The target was an Spx/MgsR family transcriptional regulator from Acidovorax.

Target sequence (residues unprefixed): MKQPQITLYGIPNCDTVKKARAWLTTHGLEHQFHDFKKEGVSAERLATWCSTAGLDKVLNRKGTTWRGLTPTQQESAGQLEHALALMQANTSLIKRPIVEWGSETEAQLTVGFSPETWMKHIQPSA

Starting antibody Fv (heavy chain H:, light chain L:, each numbered sequentially): VH: EVQLVQSGAEVKKPGESLKISCKGSGYNFTDGFIGWVRQMPGKGLEWMGIIVLRYSYTRYSPSFQGQVTISADKSITTAYLQWSSLKASDTAMYYCARFFFLAPGGMKILWGQGTLVTVSS VL: DIVMTQTPLSSPVTLGQPASISCRSSQSVVSGDGRTSLSWLQQRPGQPPRLLIYEVSNRDSGVPDRFSGSGAGTDFTLKISRVEAEDVGVYYCMQALWFTVTFGGGTKVEIK

Structure prediction before any mutation:
């Protein structure tokens, strides 16, 4: 039985990302790590994340990067295309970790680290 | 199974309106985007535009901006391509396609079977 | 807008012989995450297009290994190592950055 192909997106120095990666290791799961700061992120993938989980789940409005935006930029982030551009330019505006739980034909998405939720993604329905 | 099923062939006259459909099944309809592609007789593929279904956000190719309307009804998992006034030059095969970027290893595309639209006097 | 230029327009090939199709983009098709948004489509006569290769070189599920993609920068190639009768059709390169898709003009592969 093949494990899911797991890609975890985040920033390596983030405590939550470290905990999430340790959780995967503890459960015997290999993953690819995508470092937002080093590797960037595509608009297409961000749009897919927003389409799947919702813009409000993906966009981090609670950090110092968000508070540093102009009021005009903050207002414009309610529109999908503008929000995508802001997140590409400022990857700290992306909630982390984001995890793609792959199979051979499809992936499922989680935003944030939740051991309870993540258990559902690694346990097949009987 | 994952499928896109398009509405049947259409024969229309210039000036008439038309709305063709693309119904998705076998997947969560909002987990991707629906794009529309035109293929004129004997010609290549032309991108028309896309809809991001969760937000009803549309983006059109410059060549098709203002020429067609892309829309969707999420409750019946169906995307639409619509003309208010057809021209003979709209005679073509029209494909819908689902673009899916959460697939392992990158992007996937699933195509509908096509809808032939013939516009003649 | 990114222009995708394919050559040749037609590729008549003897059965069992190789075919090679080139695609050049007018500018970079590298996405914001460093992945290259270059795909190849196959359209058999009377059928809808089919995804063949994605991200330059990855075969889609069910695509025979006689199809291979390669390239870097703005120059890309699709190769068919041994053309079979079912490979007759038109091949398109495609880029899909920022919700703006563009296709190459197509290359018709036919048996001579």
């Amino acid at each position: 039985m093949k494990q899911p192909q797991i890609t975890l997106y985040g920033i390596p120095n983030c405590d939550t990302v470290k905990k999430a990666r340790a959780w995967l290791t503890t459960h015997g799961l290999e993953h690819q790590f995508h470092d937002f700061k080093k590797e960037g992120v595509s608009a297409e993938r961000l749009a897919t994340w927003c389409s799947t989980a919702g813009l409000d789940k993906v966009l981090n409005r609670k950090g110092t990067t968000w508070r540093g935006l102009t009021p005009t930029q903050q207002e414009s982030a309610g529109q999908l295309e503008h929000a995508l551009a802001l997140m590409q330019a400022n990857t700290s505006l992306i909630k982390r970790p984001i995890v793609e739980w792959g199979s051979e034909t499809e992936a499922q998405l989680t935003v944030g680290f939740s051991p309870e939720t993540w258990m559902k993604h690694i346990q097949p329905s009987a | 199974e994952v499928q896109l099923v398009q509405s049947g062939a259409e024969v229309k006259k210039p000036g008439e309106s038309l709305k063709i459909s693309c119904k998705g099944s076998g997947y969560n309809f909002t987990d991707g985007f629906i794009g529309w592609v035109r293929q004129m007789p004997g010609k290549g593929l032309e991108w028309m535009g896309i809809i991001v279904l969760r937000y009803s956000y549309t983006r059109y190719s410059p060549s098709f901006q203002g020429q067609v309307t892309i829309s969707a009804d999420k409750s019946i998992t169906t995307a639409y391509l619509q003309w208010s006034s057809l021209k003979a030059s709209d005679t073509a095969m029209y494909y819908c396609a689902r673009f899916f970027f959460l697939a392992p290893g990158g992007m996937k595309i699933l195509w509908g079977q096509g809808t032939l639209v013939t516009v003649s006097s | 807008d990114i222009v995708m230029t394919q050559t040749p327009l037609s590729s008549p090939v003897t059965l069992g012989q190789p075919a090679s199709i080139s695609c050049r983009s007018s500018q970079s098709v590298v996405s914001g995450d460093g992945r290259t948004s270059l795909s190849w489509l196959q359209q058999r006569p009377g059928q809808p297009p089919r995804l063949l290769i994605y991200e330059v070189s990855n075969r889609d599920s069910g695509v025979p290994d006689r199809f291979s993609g390669s390239g870097a920068g703005t120059d890309f190639t699709l190769k068919i190592s041994r053309v079979e009768a079912e490979d007759v059709g038109v091949y398109y390169c495609m880029q899909a950055l920022w919700f703006t898709v563009t296709f190459g003009g197509g290359t018709k592969v036919e048996i001579k």

All structures and effects described here were predicted computationally, and none was confirmed by experiment.

## Variant 1: H:F101S

In CDR-H3, H:F101 rested against target E44 and made a backbone hydrogen bond to R45. With serine there, predicted binding was greatly reduced. No reliable pose emerged. Serine retains the backbone groups, so the loss of hydrophobic bulk was the likelier cause.

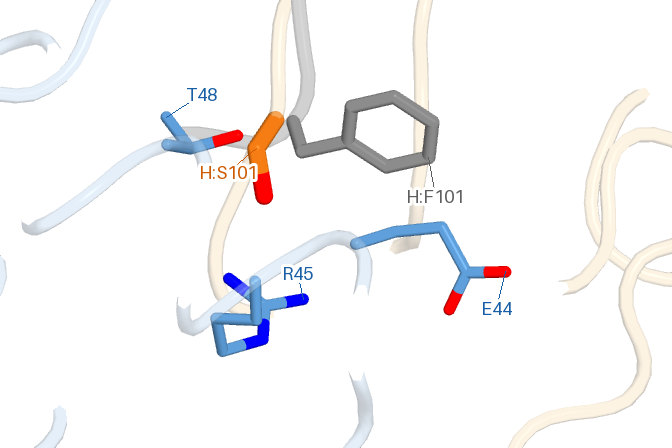
H:F101S overlaid on the incumbent's pose, with the old side chain gray, the new one orange, and target E44, R45 and T48 blue. In every panel, a dashed line is a polar contact in that particular model; a bond that most other predictions lack is treated as absent in the text.

## Variant 2: H:L102D

The neighbouring H:L102 lay against T48 and E100. Aspartate made the modelled interaction much weaker. The antibody could not be placed with confidence, plausibly because a negative charge had replaced a hydrophobic group beside the acidic E100.

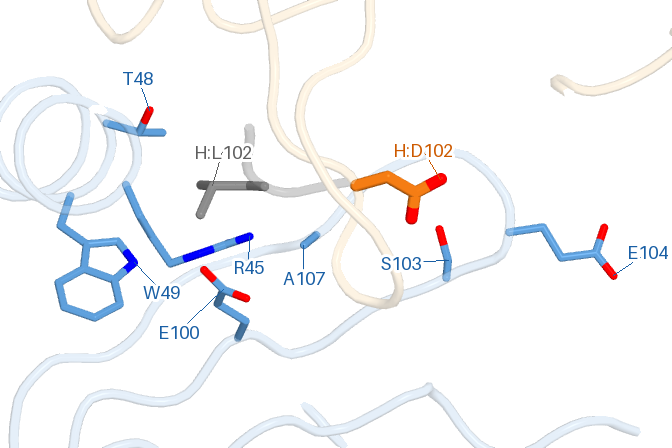
H:L102D overlaid on the incumbent's pose, near target T48, W49 and E100.

## Variant 3: H:R54F

H:R54 in CDR-H2 hydrogen-bonded to the backbone of S51 and T52 and touched S51 and G54. Predicted affinity was lower with phenylalanine. The ring still met S51, but the pose shifted, removing the H:T30 backbone bond to S51 and the packing of H:Y55 against L55. Arginine probably suited this helix end because it can donate hydrogen bonds to exposed carbonyls.

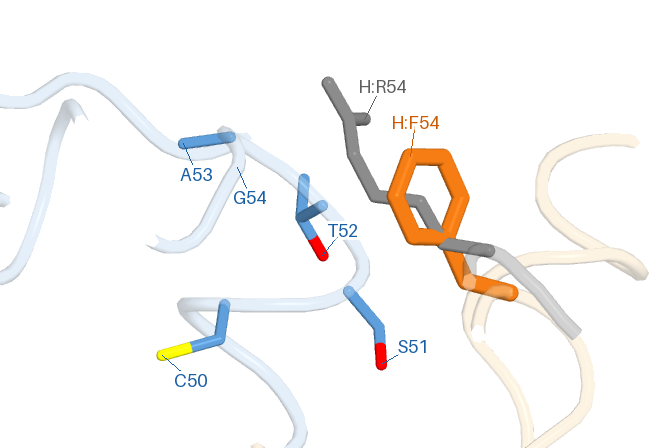
H:R54F beside target S51, T52 and G54.

## Variant 4: H:F33V

The ring of H:F33 in CDR-H1 covered A47 and T48 on a target helix. The valine variant was expected to be a far weaker binder. It had no dependable pose, suggesting that a short, branched side chain could not fill the ring's place.

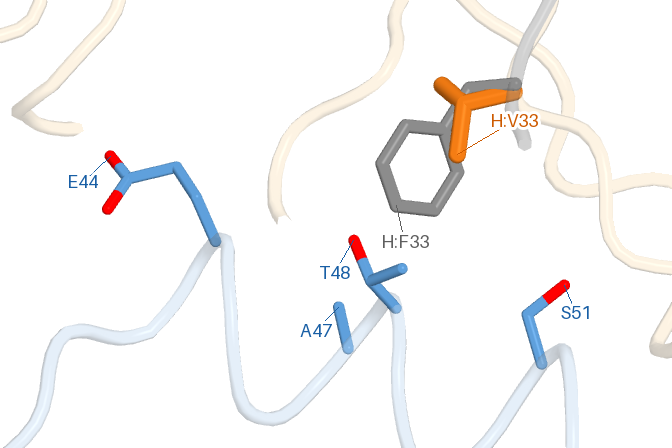
H:F33V overlaid on the incumbent's pose, near target A47 and T48.

## Variant 5: L:A96T

L:A96 in CDR-L3 only grazed E44. Threonine improved predicted binding, and this variant became the incumbent. The new residue was just as marginal a contact, but CDR-H3 rearranged: the backbone bond to R45 passed from H:F101 to H:G105, and H:L102 left T48 and E100 for T105. The benefit may therefore have been indirect.

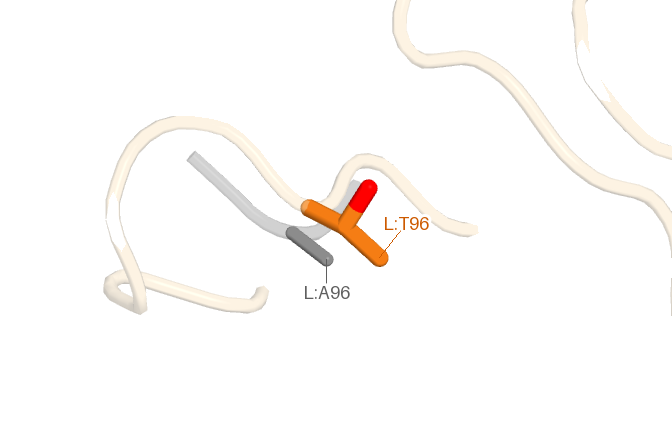
L:A96T, with no target residue close enough to be drawn.

## Variant 6: H:F33Y

This mutation added a hydroxyl to the ring lying over A47 and T48. The predicted effect was strongly negative. Tyrosine kept the A47 contact and hydrogen-bonded to T48 and the backbone of E44 and T48, while H:D31 lost its bond to T52 and H:F101 its contact with T48. Together with the valine result, this suggested a site fitted to an unsubstituted ring, where new hydrogen bonds could not repay disturbed packing.

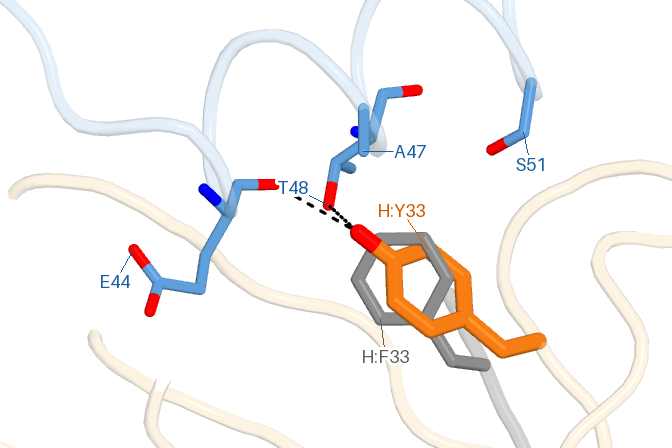
H:F33Y beside target E44, A47 and T48.

## Variant 7: L:D33H

In CDR-L1, L:D33 sat against the target loop residue V41. Predicted affinity was far lower with histidine. No trustworthy pose was available to explain why, although the larger ring may have been hard to accommodate beside the loop.

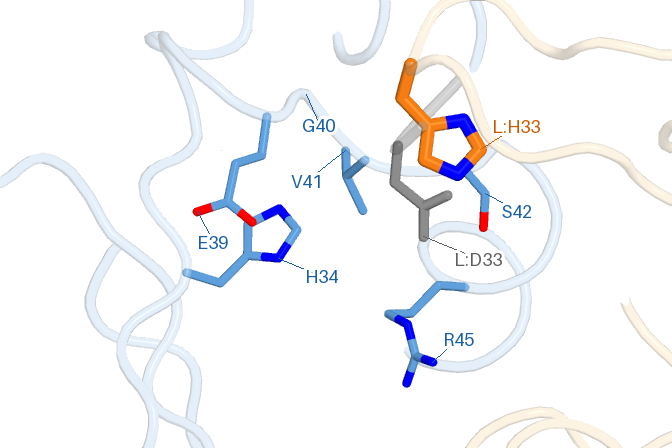
L:D33H near target V41, S42 and R45.

## Variant 8: H:F100R/H:P104T/L:F99K

H:F100 had no consistent target contact, H:P104 brushed Q5, T7 and Q32, and L:F99 leaned on E44 and A47. With all three replaced, the modelled interaction became much weaker.

H:R100 formed a salt bridge with E106 and bonded to the T105 backbone, H:T104 met Q5, and L:K99 paired with E81. Backbone bonds appeared elsewhere, but H:F33 and H:F101 both lost T48. Lost aromatic packing may have outweighed the polar gains, though no single mutation could be blamed.

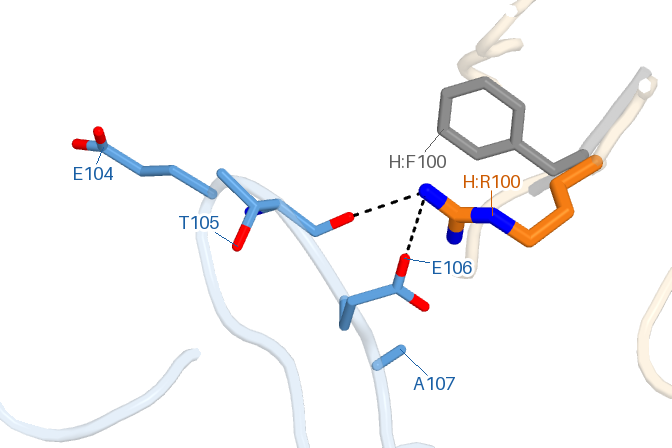
H:F100R near target T105 and E106.

## Variant 9: H:P104F

Here only H:P104, at the fringe of Q5, T7 and Q32, was mutated. Predicted binding was essentially unchanged, and the incumbent stayed. Phenylalanine settled against Q32, a contact apparently too peripheral to matter.

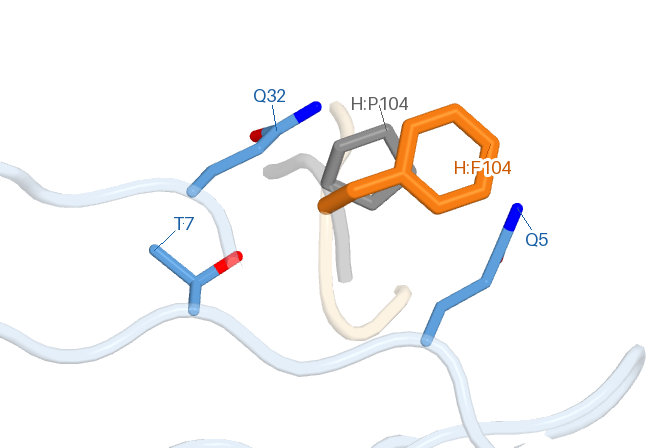
H:P104F near target Q5, T7 and Q32.

## Variant 10: H:D31Y/H:F100N/L:L97E

H:D31 hydrogen-bonded to T52, H:F100 lacked a stable partner, and L:L97 scarcely reached E44. The predicted effect of the combination was positive, and all three mutations were carried forward.

H:Y31 lay across S51 and T52, whereas H:N100 only skimmed T105 and E106, and L:E97 remained marginal to E44. H:F101 recovered its backbone bond to R45 and H:L102 returned to T48 and E100, although the H:T30 bond to S51 was among the losses. Tyrosine packing and a reseated CDR-H3 were both plausible contributors, but the mutations were not tested separately.

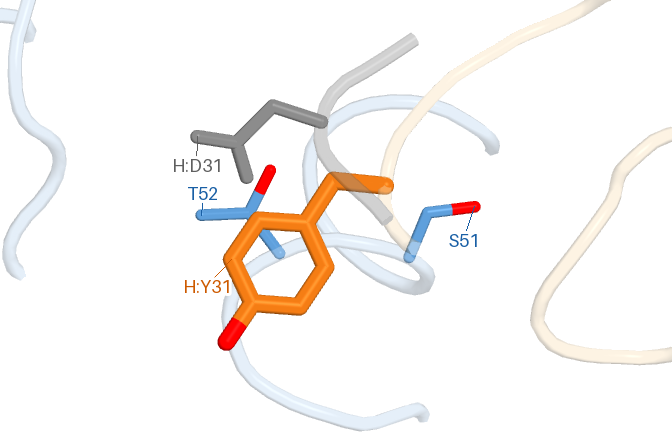
H:D31Y beside target S51 and T52.

## Variant 11: H:V52H

H:V52 in CDR-H2 made a hydrophobic contact with L80. Histidine sharply reduced predicted binding. It touched A47, S51 and L80 and bonded to the A47 backbone, but H:F33 lost T48, and H:Y55 lost its bond to C50 and its packing against L55. The larger, more polar ring seemed to gain contacts by crowding its neighbours.

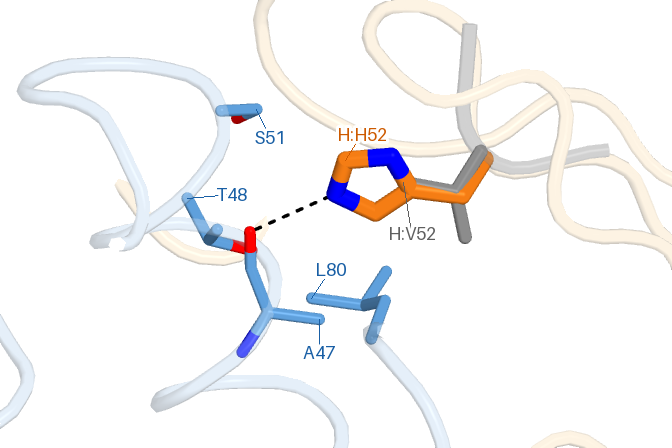
H:V52H among target A47, S51 and L80.

## Variant 12: H:N100Q/L:T96H/L:E97L

In the incumbent, H:N100 skimmed T105 and E106, L:T96 now pressed against E44, and L:E97 grazed it. This variant was expected to be a weaker binder. H:Q100 reached E106 and hydrogen-bonded to it, but L:H96 and L:L97 hardly met E44, and L:W98 lost a bond to Q88. A looser CDR-L3 may have cost more than glutamine supplied, though the individual effects were unresolved.

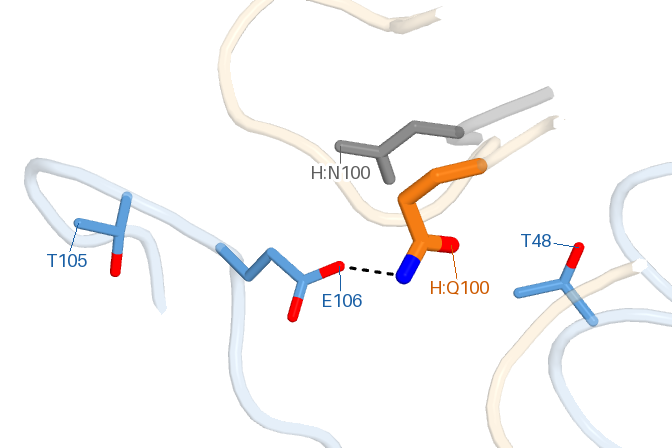
H:N100Q near target T48, T105 and E106.

## Variant 13: H:R54F/H:F101L/H:A103T

H:R54 bonded to the backbone of S51 and T52, H:F101 contacted E44, T48 and R45, and H:A103 lightly touched T105. Predicted affinity was about the same after the three mutations, so none was kept.

H:F54 retained only packing against S51, and H:T103 stayed peripheral. H:L101 lay against E44 and R45 and preserved the backbone bond, suggesting that leucine supplied bulk that serine had lacked. H:F33 lost T48, while L:D33 gained an S42 contact and a salt bridge to R45. Since H:R54F alone had been unfavourable, its companions or the newer background presumably compensated.

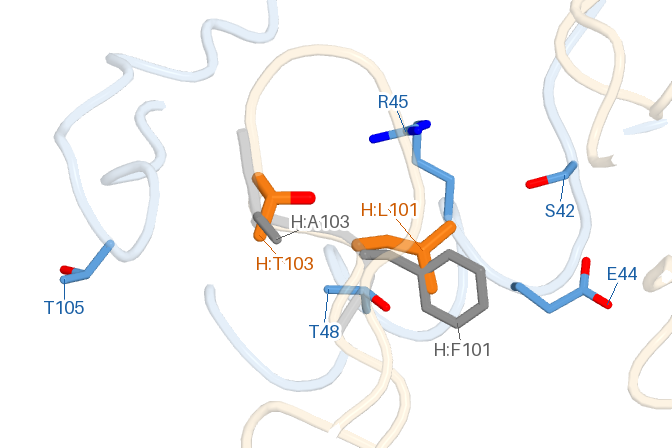
H:F101L/H:A103T near target E44, R45, T48 and T105.

## Variant 14: L:D33N

L:D33, still against V41, was exchanged for its uncharged amide counterpart. The predicted effect was neutral, and the incumbent kept aspartate. Asparagine touched G40 and V41, while H:F33 lost T48. Set beside the histidine result, this implied that size and shape mattered more here than charge.

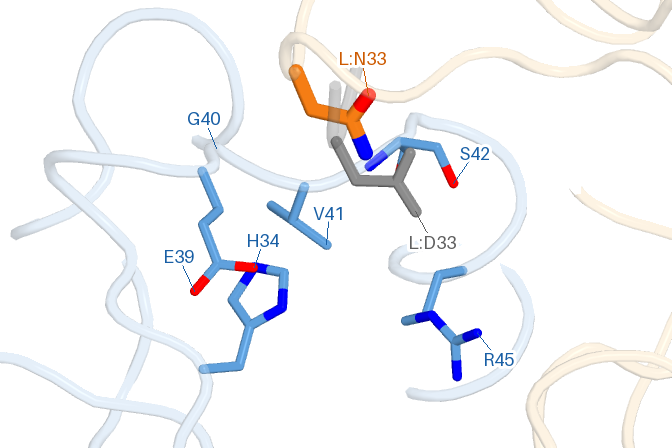
L:D33N near target G40, V41 and R45.

## Variant 15: H:L53I

H:L53 in CDR-H2 had no persistent contact with the target. The modelled interaction grew stronger with isoleucine, making this variant the incumbent. Isoleucine had no lasting contact either, and H:R54 lost its bond to the T52 backbone, so the contacts did not explain the gain. Branching nearer the backbone might have influenced the loop's shape.

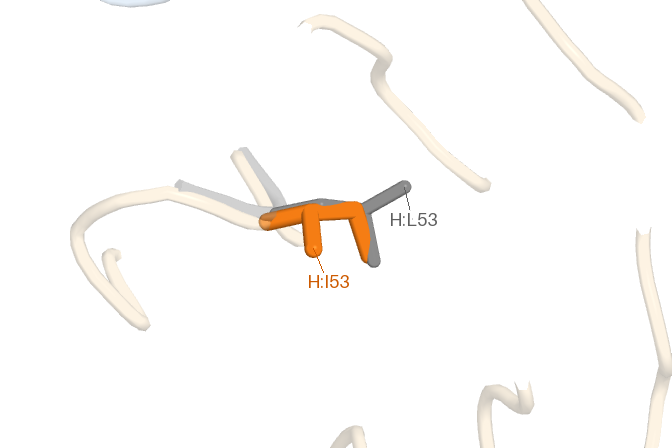
H:L53I, with no target residue near enough to be shown.

## Variant 16: L:F99Y

L:F99 nestled against A43, E44, A47 and L84 and made a backbone hydrogen bond to E44. Tyrosine lowered predicted affinity. It held no stable target contact, L:W98 moved from E81 and A85 to E44 and A47, and H:F33 lost E44, although H:Y57 gained a bond to E81. The hydroxyl was probably hard to bury in this largely nonpolar patch.

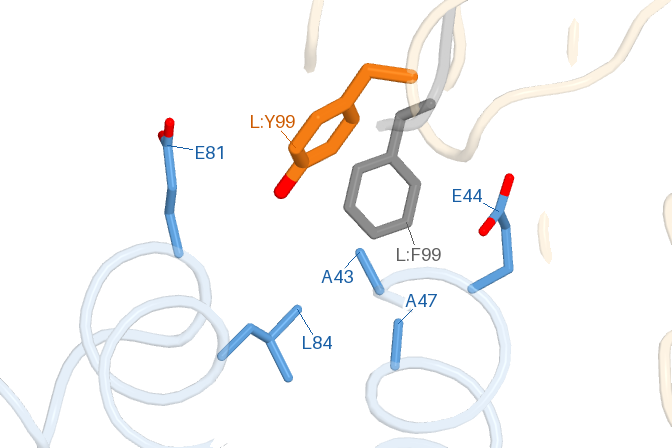
L:F99Y near target A43, E44, A47 and L84.

## The resulting design

Variant 15 was the best overall and was expected to be a much stronger binder than the starting antibody. It carried H:D31Y/H:L53I/H:F100N/L:A96T/L:L97E.

Final sequence: VH: EVQLVQSGAEVKKPGESLKISCKGSGYNFTYGFIGWVRQMPGKGLEWMGIIVIRYSYTRYSPSFQGQVTISADKSITTAYLQWSSLKASDTAMYYCARFNFLAPGGMKILWGQGTLVTVSS VL: DIVMTQTPLSSPVTLGQPASISCRSSQSVVSGDGRTSLSWLQQRPGQPPRLLIYEVSNRDSGVPDRFSGSGAGTDFTLKISRVEAEDVGVYYCMQTEWFTVTFGGGTKVEIK

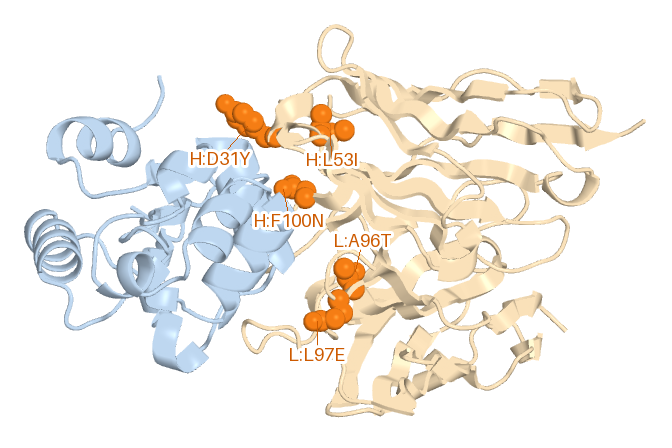
The whole final complex, with the target pale blue, the binder pale orange, and side chains that differ from the start as orange spheres.

## What the predictions favoured

The predictions favoured hydrophobic coverage of the target helix from A43 to T52. This meant phenylalanine at H:33 and L:99, a large nonpolar residue at H:101, and leucine at H:102 against T48 and E100. Beside L80, the compact H:V52 was preferred to histidine. Arginine at H:54 suited the backbone at the helix end, although its replacement was tolerated in one combination, and L:33 accepted either aspartate or asparagine beside V41.

Several unmutated residues completed the modelled interface, though their importance was untested. H:Y55 bonded to the backbone of C50 and L55, H:Y57 and L:W98 lay along the helix spanning L80 to Q88, and H:R59 and H:R98 formed salt bridges with E81 and E106, respectively.

Predicted gains came from around this core: threonine at L:96, isoleucine at H:53, and H:D31Y/H:F100N/L:L97E as a set. The predictions disfavoured small or charged replacements for the hydrophobic anchors, hydroxyls on H:F33 or L:F99, and histidine at H:52 or L:33. New hydrogen bonds and salt bridges brought no net predicted benefit when the central aromatic packing was disturbed.